Scientist: The target is a response regulator from Thiohalocapsa, possibly a single domain of it: MTEEQPVVLIADDSITNLHVLNNILRPHYHVKATRSGLRAVEIAVRDQPKAVLLDVMMPDLDGPDVCRRIKSQPGLEHTPVLFVTGSADDKVTTLCRAAGGAAVLTKPVDPKRLLAAVADLIATAAVADSTPGG

The starting minibinder is: MLSLEELERLVRSATEREAERFVDLSVSFVRDPEVDTRDPKASAFFFYFFGYPEERGASREEAARHFSERDARLGRLARALLRRLAQ

Structure prediction before any mutation:
């Protein structure tokens, strides 16, 4: 094969949640999955994913901190991050947005909404990369 | 929820080469916590094998005994995997 699917990184401390997201995403994307927030940062630097999906609560490094670290890396400043959370309150949403998150979805995840959100974020990021600041 | 029946079907339909890869990738993930899903059968095996006990609060050893009672081939893979993880 001479062409690979776009890489999407998912990070969640539950293997069951990773399975759900993987099943939705894998027909369209090359999915990389991890249970570790710190490992997610390493994978993002290495693999330059087109989008990152993060749980908010992870034991080693929470989702907002992962997002901030990823976006501080050269070449990843515009990488879209979508949060997938069990909580929809305004405080969680504000923290996710302040960290640079492009979207927040609540669990349980609707497959059509997830696929649409990921595709839209990737398309929007591609336009931003090709458009001069302005 | 994750289904033991789906894990059993996956293992029953696997070639010997595929079964070896299920174990190899699962051992690799435990040692380096990253899953590469380009191999859909191996990643499915991983998610079902580890996710099933996670949902039930069971140890891997308890799950392996349960798997052995359900399917002989699955039981052999579970024991081979646990043996490699103990090394």
């Amino acid at each position: 094969m001479t062409e690979e699917q776009p890489v999407v990184l998912i990070a969640d401390d539950s293997i069951t949640n990773l399975h759900v997201l993987n099943n939705i995403l894998r027909p369209h994307y090359h999915v990389k999955a991890t249970r570790s927030g710190l490992r997610a940062v390493e994978i993002a630097v290495r693999d330059q994913p087109k989008a990152v999906l993060l749980d908010v609560m992870m034991p080693d490094l929470d989702g907002p901190d992962v997002c901030r670290r990823i976006k501080s890396q050269p070449g990843l400043e515009h990488t879209p991050v979508l949060f997938v959370t069990g909580s929809a309150d305004d405080k969680v949403t504000t923290l996710c947005r302040a960290a640079g998150g492009a979207a927040v979805l609540t669990k349980p995840v609707d497959p059509k909404r997830l696929l649409a959100a990921v595709a839209d974020l990737i398309a929007t990021a591609a336009v931003a990369d090709s458009t001069p600041g302005g | 929820m994750l289904s033991l029946e789906e894990l059993e079907r996956l293992v029953r339909s696997a070639t010997e080469r595929e079964a070896e890869r299920f174990v190899d990738l699962s051992v690799s993930f435990v040692r380096d916590p990253e899953v590469d899903t380009r191999d859909p059968k191996a990643s499915a095996f991983f998610f079902y094998f580890f996710g099933y006990p996670e949902e039930r609060g069971a140890s891997r050893e308890e799950a392996a005994r349960h798997f052995s009672e359900r399917d002989a081939r699955l039981g052999r893979l579970a024991r081979a995997l646990l043996r490699r993880l103990a090394q």

Colleague: All structures and binding effects here come from computation, not measurement.

Scientist: Is complex formation favoured or disfavoured by V35L+P53I in the binder?

Colleague: Favoured, in the prediction. Binder loop residue 35 keeps its backbone hydrogen bond to target A33, and the longer leucine also rests against that alanine. Binder P40 gains contact with target R26, while position 53 has no lasting contact either way. The added packing may explain the gain, though neither substitution is isolated. This becomes the working design.

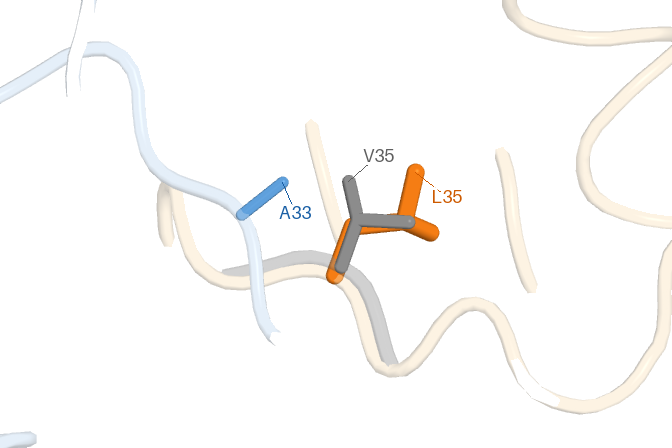
V35L beside target A33, with the old side chain gray, the new one orange and the target blue. These views use one predicted model apiece and draw its polar contacts as dashes; some don't hold up in repeat predictions, and the text doesn't count them.

Scientist: Is the R38H+E54D variant going to bind worse than that?

Colleague: Yes, it is predicted to, so the working design stays. Histidine lies against target H30 as arginine did. Binder E54, in the third helix, hydrogen-bonds to target S14 and T16 and the backbone of I15 and T16. Aspartate keeps only the bonds to S14 and I15, suggesting that it is too short to span the site.

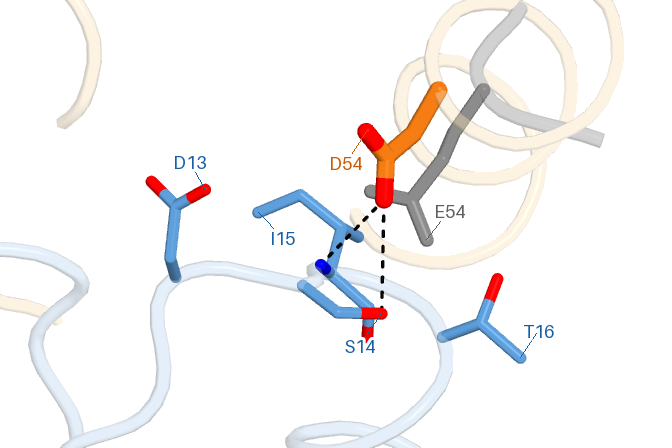
E54D beside target D13, S14, I15 and T16.

Scientist: Consider T37E+P40Q. Does it raise, lower or preserve binding?

Colleague: It lowers predicted binding. Binder T37 sits against target N22 and hydrogen-bonds to the V31 backbone, while binder P40 meets target R26. The variant cannot be placed reliably, so its contacts are unknown. Long, flexible side chains may fit poorly where these compact ones sit.

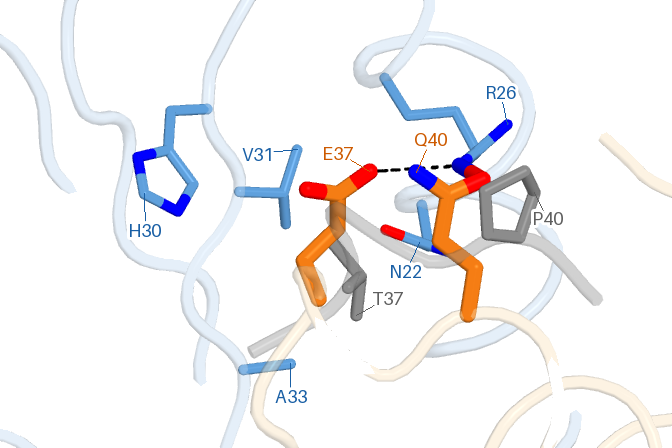
T37E+P40Q near target N22, R26 and V31.

Scientist: Is F46I+E54S neutral as far as binding goes?

Colleague: No, it is predicted to be detrimental. Binder F46 normally covers target I15, beside the hydrogen bonds made by binder E54. The variant's position is uncertain, but both replacements are smaller and may fall short of that patch, and serine also lacks the charge.

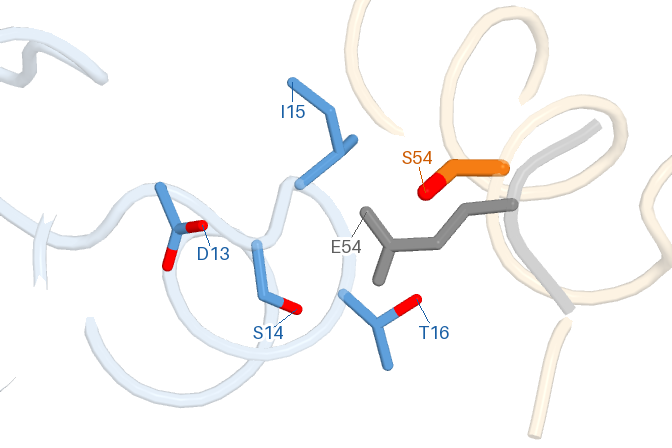
E54S laid onto the working design's pose, near target S14, I15 and T16.

Scientist: Does L4F+P33G make the binder bind better?

Colleague: Yes, predicted binding rises greatly, and both substitutions join the working design. Position 4 has no persistent target contact before or after. Glycine keeps the backbone hydrogen bond to target T34 but gives up proline's packing against R39. Binder D32 trades its salt bridge with target R39 for a hydrogen bond from its backbone, and binder D36 gains packing against target K32. Glycine's flexibility may let the loop settle better, but F4 could contribute too.

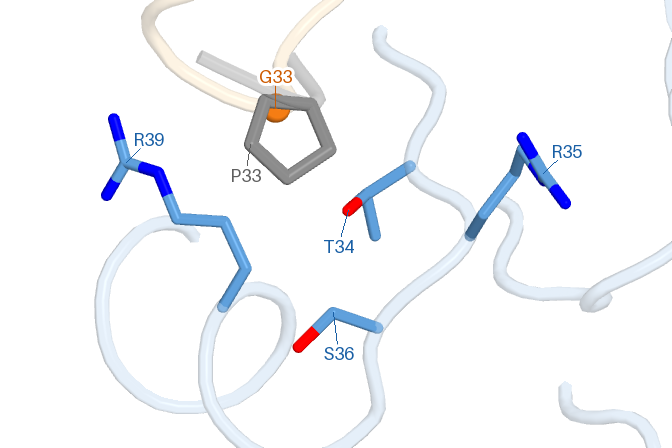
P33G beside target T34, R35, S36 and R39.

Scientist: Does E34R+F47Y favour or disfavour the complex?

Colleague: It strongly disfavours it in the model, leaving no dependable arrangement. Binder E34 forms salt bridges with target K32, R39 and R46, which would probably repel arginine. Binder F47 nestles against target L18, H19 and N22, where an added hydroxyl might not fit. Either substitution could be responsible.

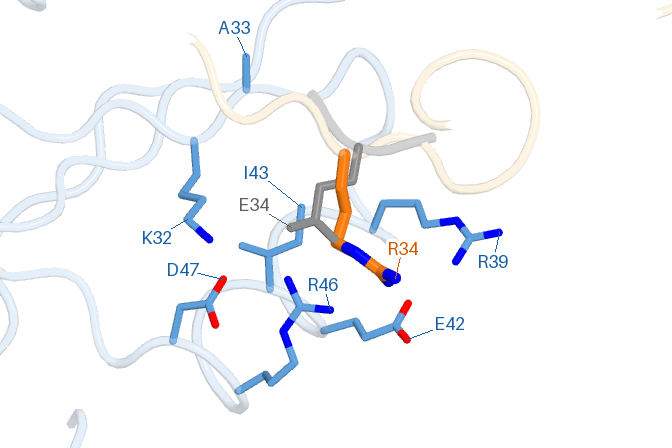
E34R, from E34R+F47Y, among target K32, R39 and R46.

Scientist: Is E34R+G51D going to bind worse?

Colleague: Yes, the prediction is worse. Arginine still touches target I43 and finds a salt bridge with E42, but it loses glutamate's bridges and sits near the positive R39 and R46. Binder D51 hydrogen-bonds to target T16, which glycine only grazed. The new contacts apparently fail to offset the charge reversal.

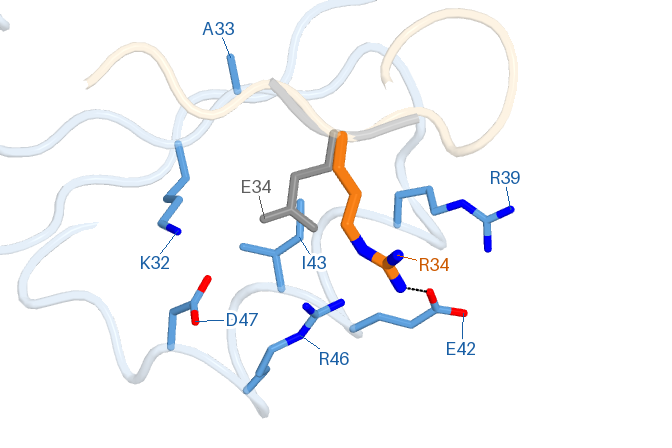
E34R, from E34R+G51D, near target R39, E42, I43 and R46.

Scientist: Take L35D+D36Q. Does it raise, lower or preserve binding?

Colleague: It lowers computed binding sharply. Binder L35 lies against target A33, while binder D36 hydrogen-bonds to target H30 and pairs with the charge of K32. No trustworthy complex emerges for the variant. Moving the acid along by one position plausibly sacrifices both the nonpolar contact and the salt bridge.

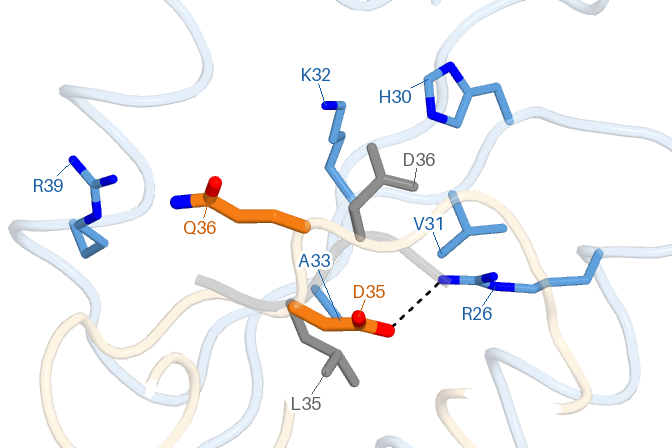
L35D+D36Q along target H30, V31, K32 and A33.

Scientist: Is M1H+F29K a neutral change?

Colleague: No, it is predicted to be very detrimental. Histidine touches target N23 as methionine did. Binder F29, in the second helix, leans on target I15 and R35, whereas lysine holds neither, and binder D36 also loses its packing against target H30. Replacing an aromatic ring with a positive charge near an arginine is a likely cost.

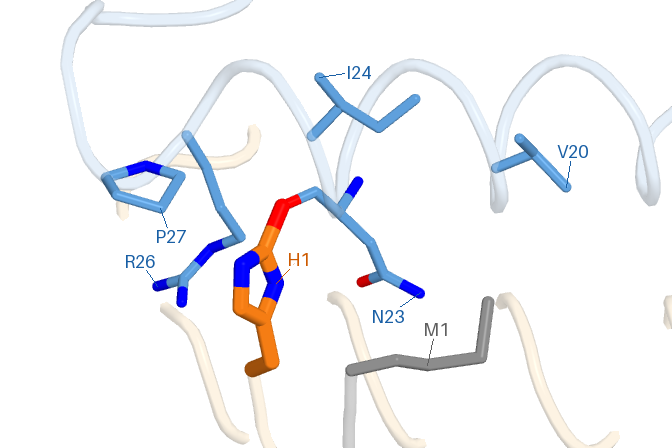
M1H near target V20, N23 and R26.

Scientist: Does L2I improve binding?

Colleague: Yes, predicted binding goes up, and I2 enters the working design. Neither side chain keeps a stable hold on the target in this comparison. The gain belongs to this lone substitution, but the contacts don't explain it.

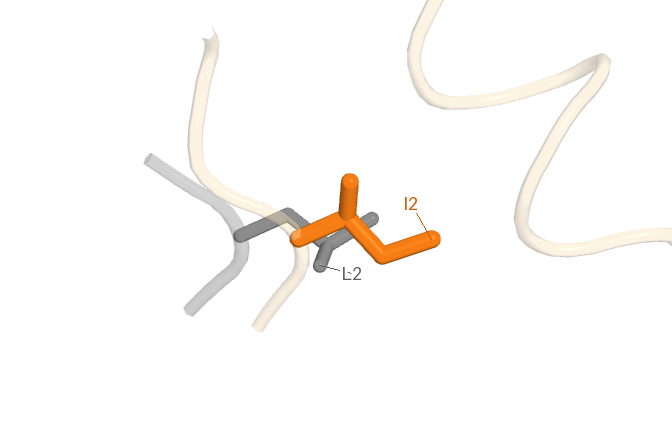
L2I, with no target residue near enough to draw.

Scientist: Is complex formation favoured or disfavoured by G33L+G51L?

Colleague: Heavily disfavoured, by the computation. Binder G33 bonds to target T34 through its backbone, and binder G51 just brushes target I15. Leucines could crowd these spots or restrict the backbone, though the variant's placement is too uncertain to tell.

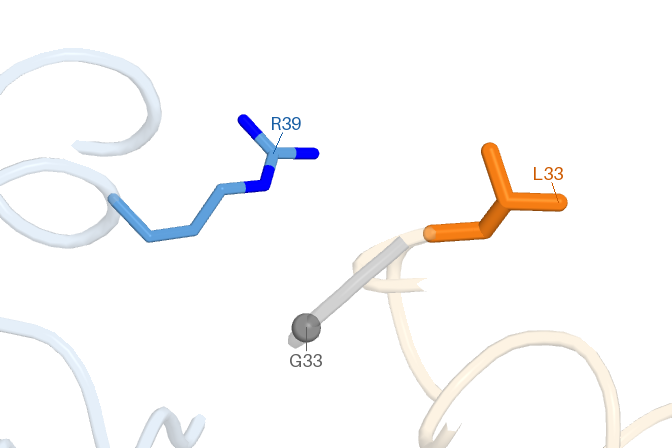
G33L laid onto the working design's pose, beside target R39.

Scientist: Will the F46W+F50L variant bind worse?

Colleague: Yes, it is expected to be far worse. Both binder phenylalanines press against target I15. There is no reliable structure for the variant, but since tryptophan and leucine are also hydrophobic, shape probably matters here as well as greasiness.

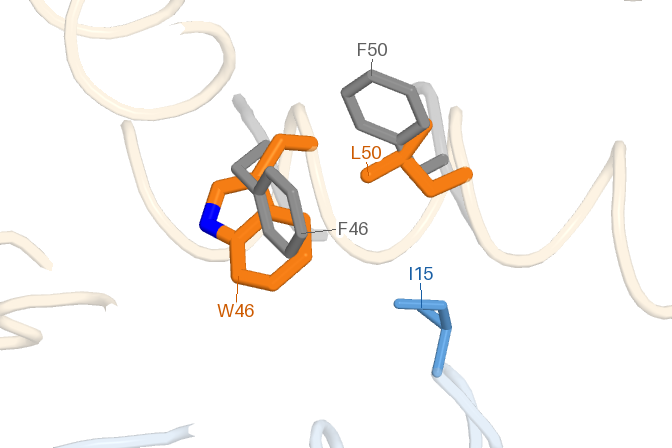
F46W+F50L around target I15.

Scientist: Consider F46M+E55L. Is binding raised, lowered or preserved?

Colleague: Lowered, in the prediction. Methionine loses the ring's contact with target I15. Leucine touches target T16 but cannot supply the hydrogen bond that binder E55 makes to it. Either loss could account for the decline.

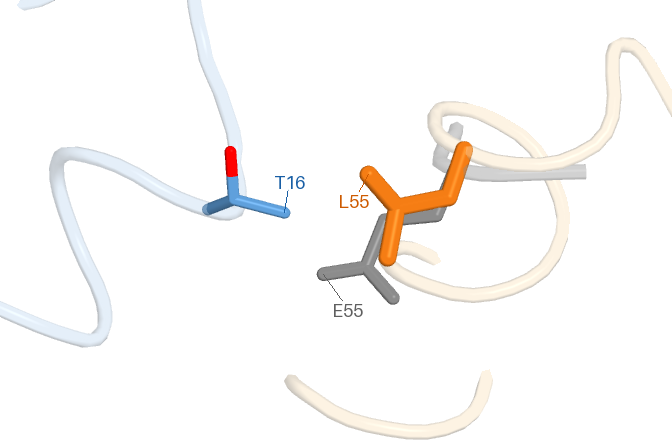
E55L beside target T16.

Scientist: Is L35Y+E55Y neutral for binding?

Colleague: No, modelled binding suffers badly. Binder Y35 keeps the backbone bond to target A33 but loses leucine's packing there, and binder Y55 lets go of target T16. The bulky rings seem unable to take over either role.

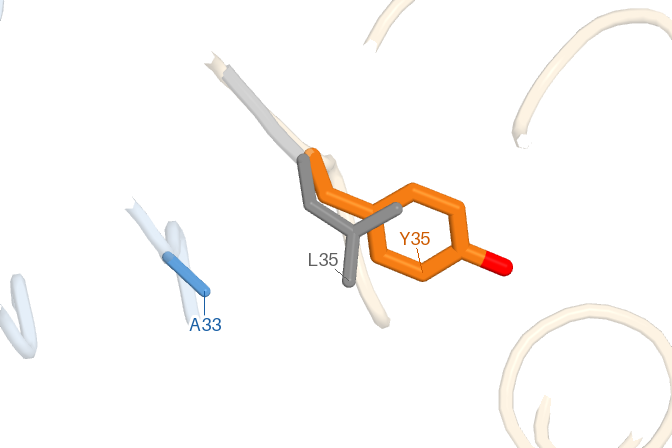
L35Y beside target A33.

Scientist: Does P40D+E54N make it bind better?

Colleague: No, it is predicted to bind much worse. Binder D40 adds a salt bridge to target R26, yet binder N54 retains only a hydrogen bond to target T16, losing S14 and the backbone contacts. Backbone NH groups at the start of a helix, as at target I15 and T16, welcome a negative charge, so a shorter, neutral amide is probably a poor substitute. Losing proline may cost something too.

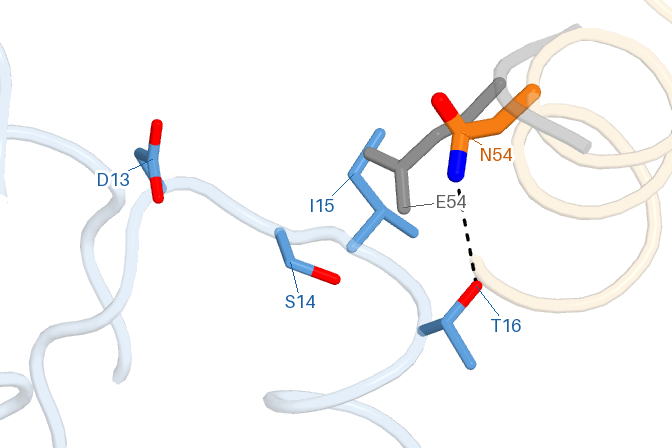
E54N beside target S14, I15 and T16.

Scientist: Is the complex favoured or disfavoured by E34I+L35F?

Colleague: Strongly disfavoured, according to the model. Phenylalanine preserves both the backbone bond and the packing at target A33. Isoleucine still meets target I43 but cannot form salt bridges with K32, R39 and R46, making the missing charge the likelier cause.

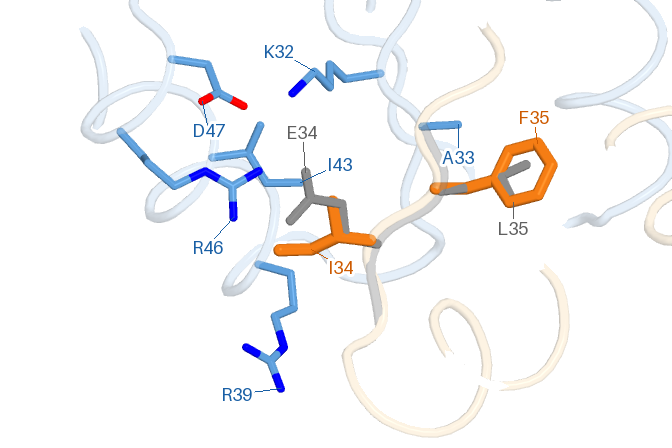
E34I+L35F near target K32, A33, R39, I43 and R46.

Scientist: Is G33Y+E34M going to bind worse?

Colleague: Yes, far worse in the prediction. Tyrosine keeps the backbone bond to target T34 and adds contact with S36 and R39. Methionine retains target I43 but none of glutamate's salt bridges. Extra packing apparently cannot replace that attraction, and giving up glycine may also hurt.

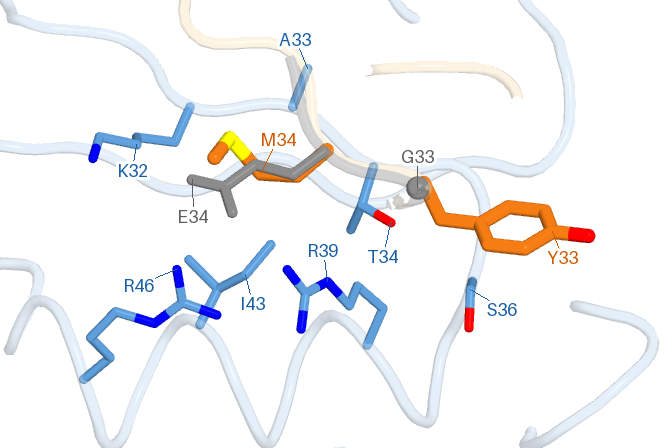
G33Y+E34M near target T34, S36, R39 and I43.

Scientist: Consider F47N+Y48H. Does it raise, lower or preserve binding?

Colleague: It lowers predicted binding greatly. Binder F47 covers L18, H19 and N22 on a target helix, and binder Y48 also rests on that H19. The variant has no well-defined placement, but smaller, more polar side chains would probably cover this surface poorly.

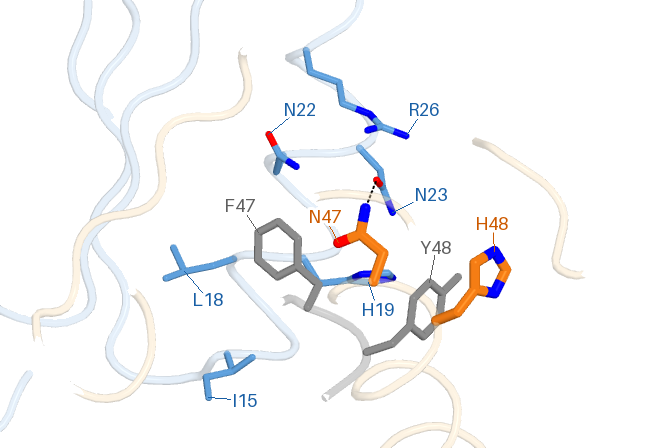
F47N+Y48H facing target L18, H19 and N22.

Scientist: Which design comes out best overall?

Colleague: The one carrying L2I+L4F+P33G+V35L+P53I. It is predicted to bind far better than the start, with a confidently modelled interface. Its sequence is: MISFEELERLVRSATEREAERFVDLSVSFVRDGELDTRDPKASAFFFYFFGYIEERGASREEAARHFSERDARLGRLARALLRRLAQ

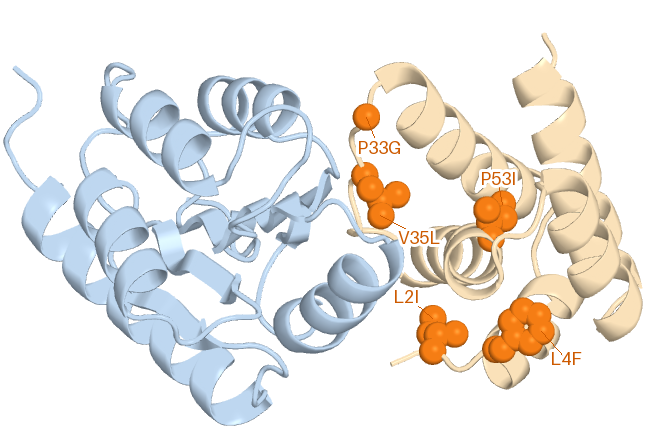
The final complex, with the target pale blue, the binder pale orange and the side chains that differ from the start as orange spheres.

Scientist: What does this target want from a binder?

Colleague: The predictions favour a loop running along the target's strand, with binder L35 and T37 pairing backbone to backbone with target A33 and V31. In that loop they favour glycine at 33, leucine at 35, compact threonine at 37 and acids at 34 and 36. Binder E34 faces target K32, R39 and R46, and every variant making it positive or nonpolar fares worse.

They also favour aromatic rings against the target's helix: binder F29, F46 and F50 around target I15, and binder F47 and Y48 at target H19. Where that helix begins, binder E54 appears to need both its length and its charge, with E55 adding a hydrogen bond to target T16.

The changes to avoid are removing those acids, reshaping the rings and adding bulk at binder position 33, even when a new contact appears in exchange. Most substitutions come in pairs, so these preferences for individual positions remain inferences.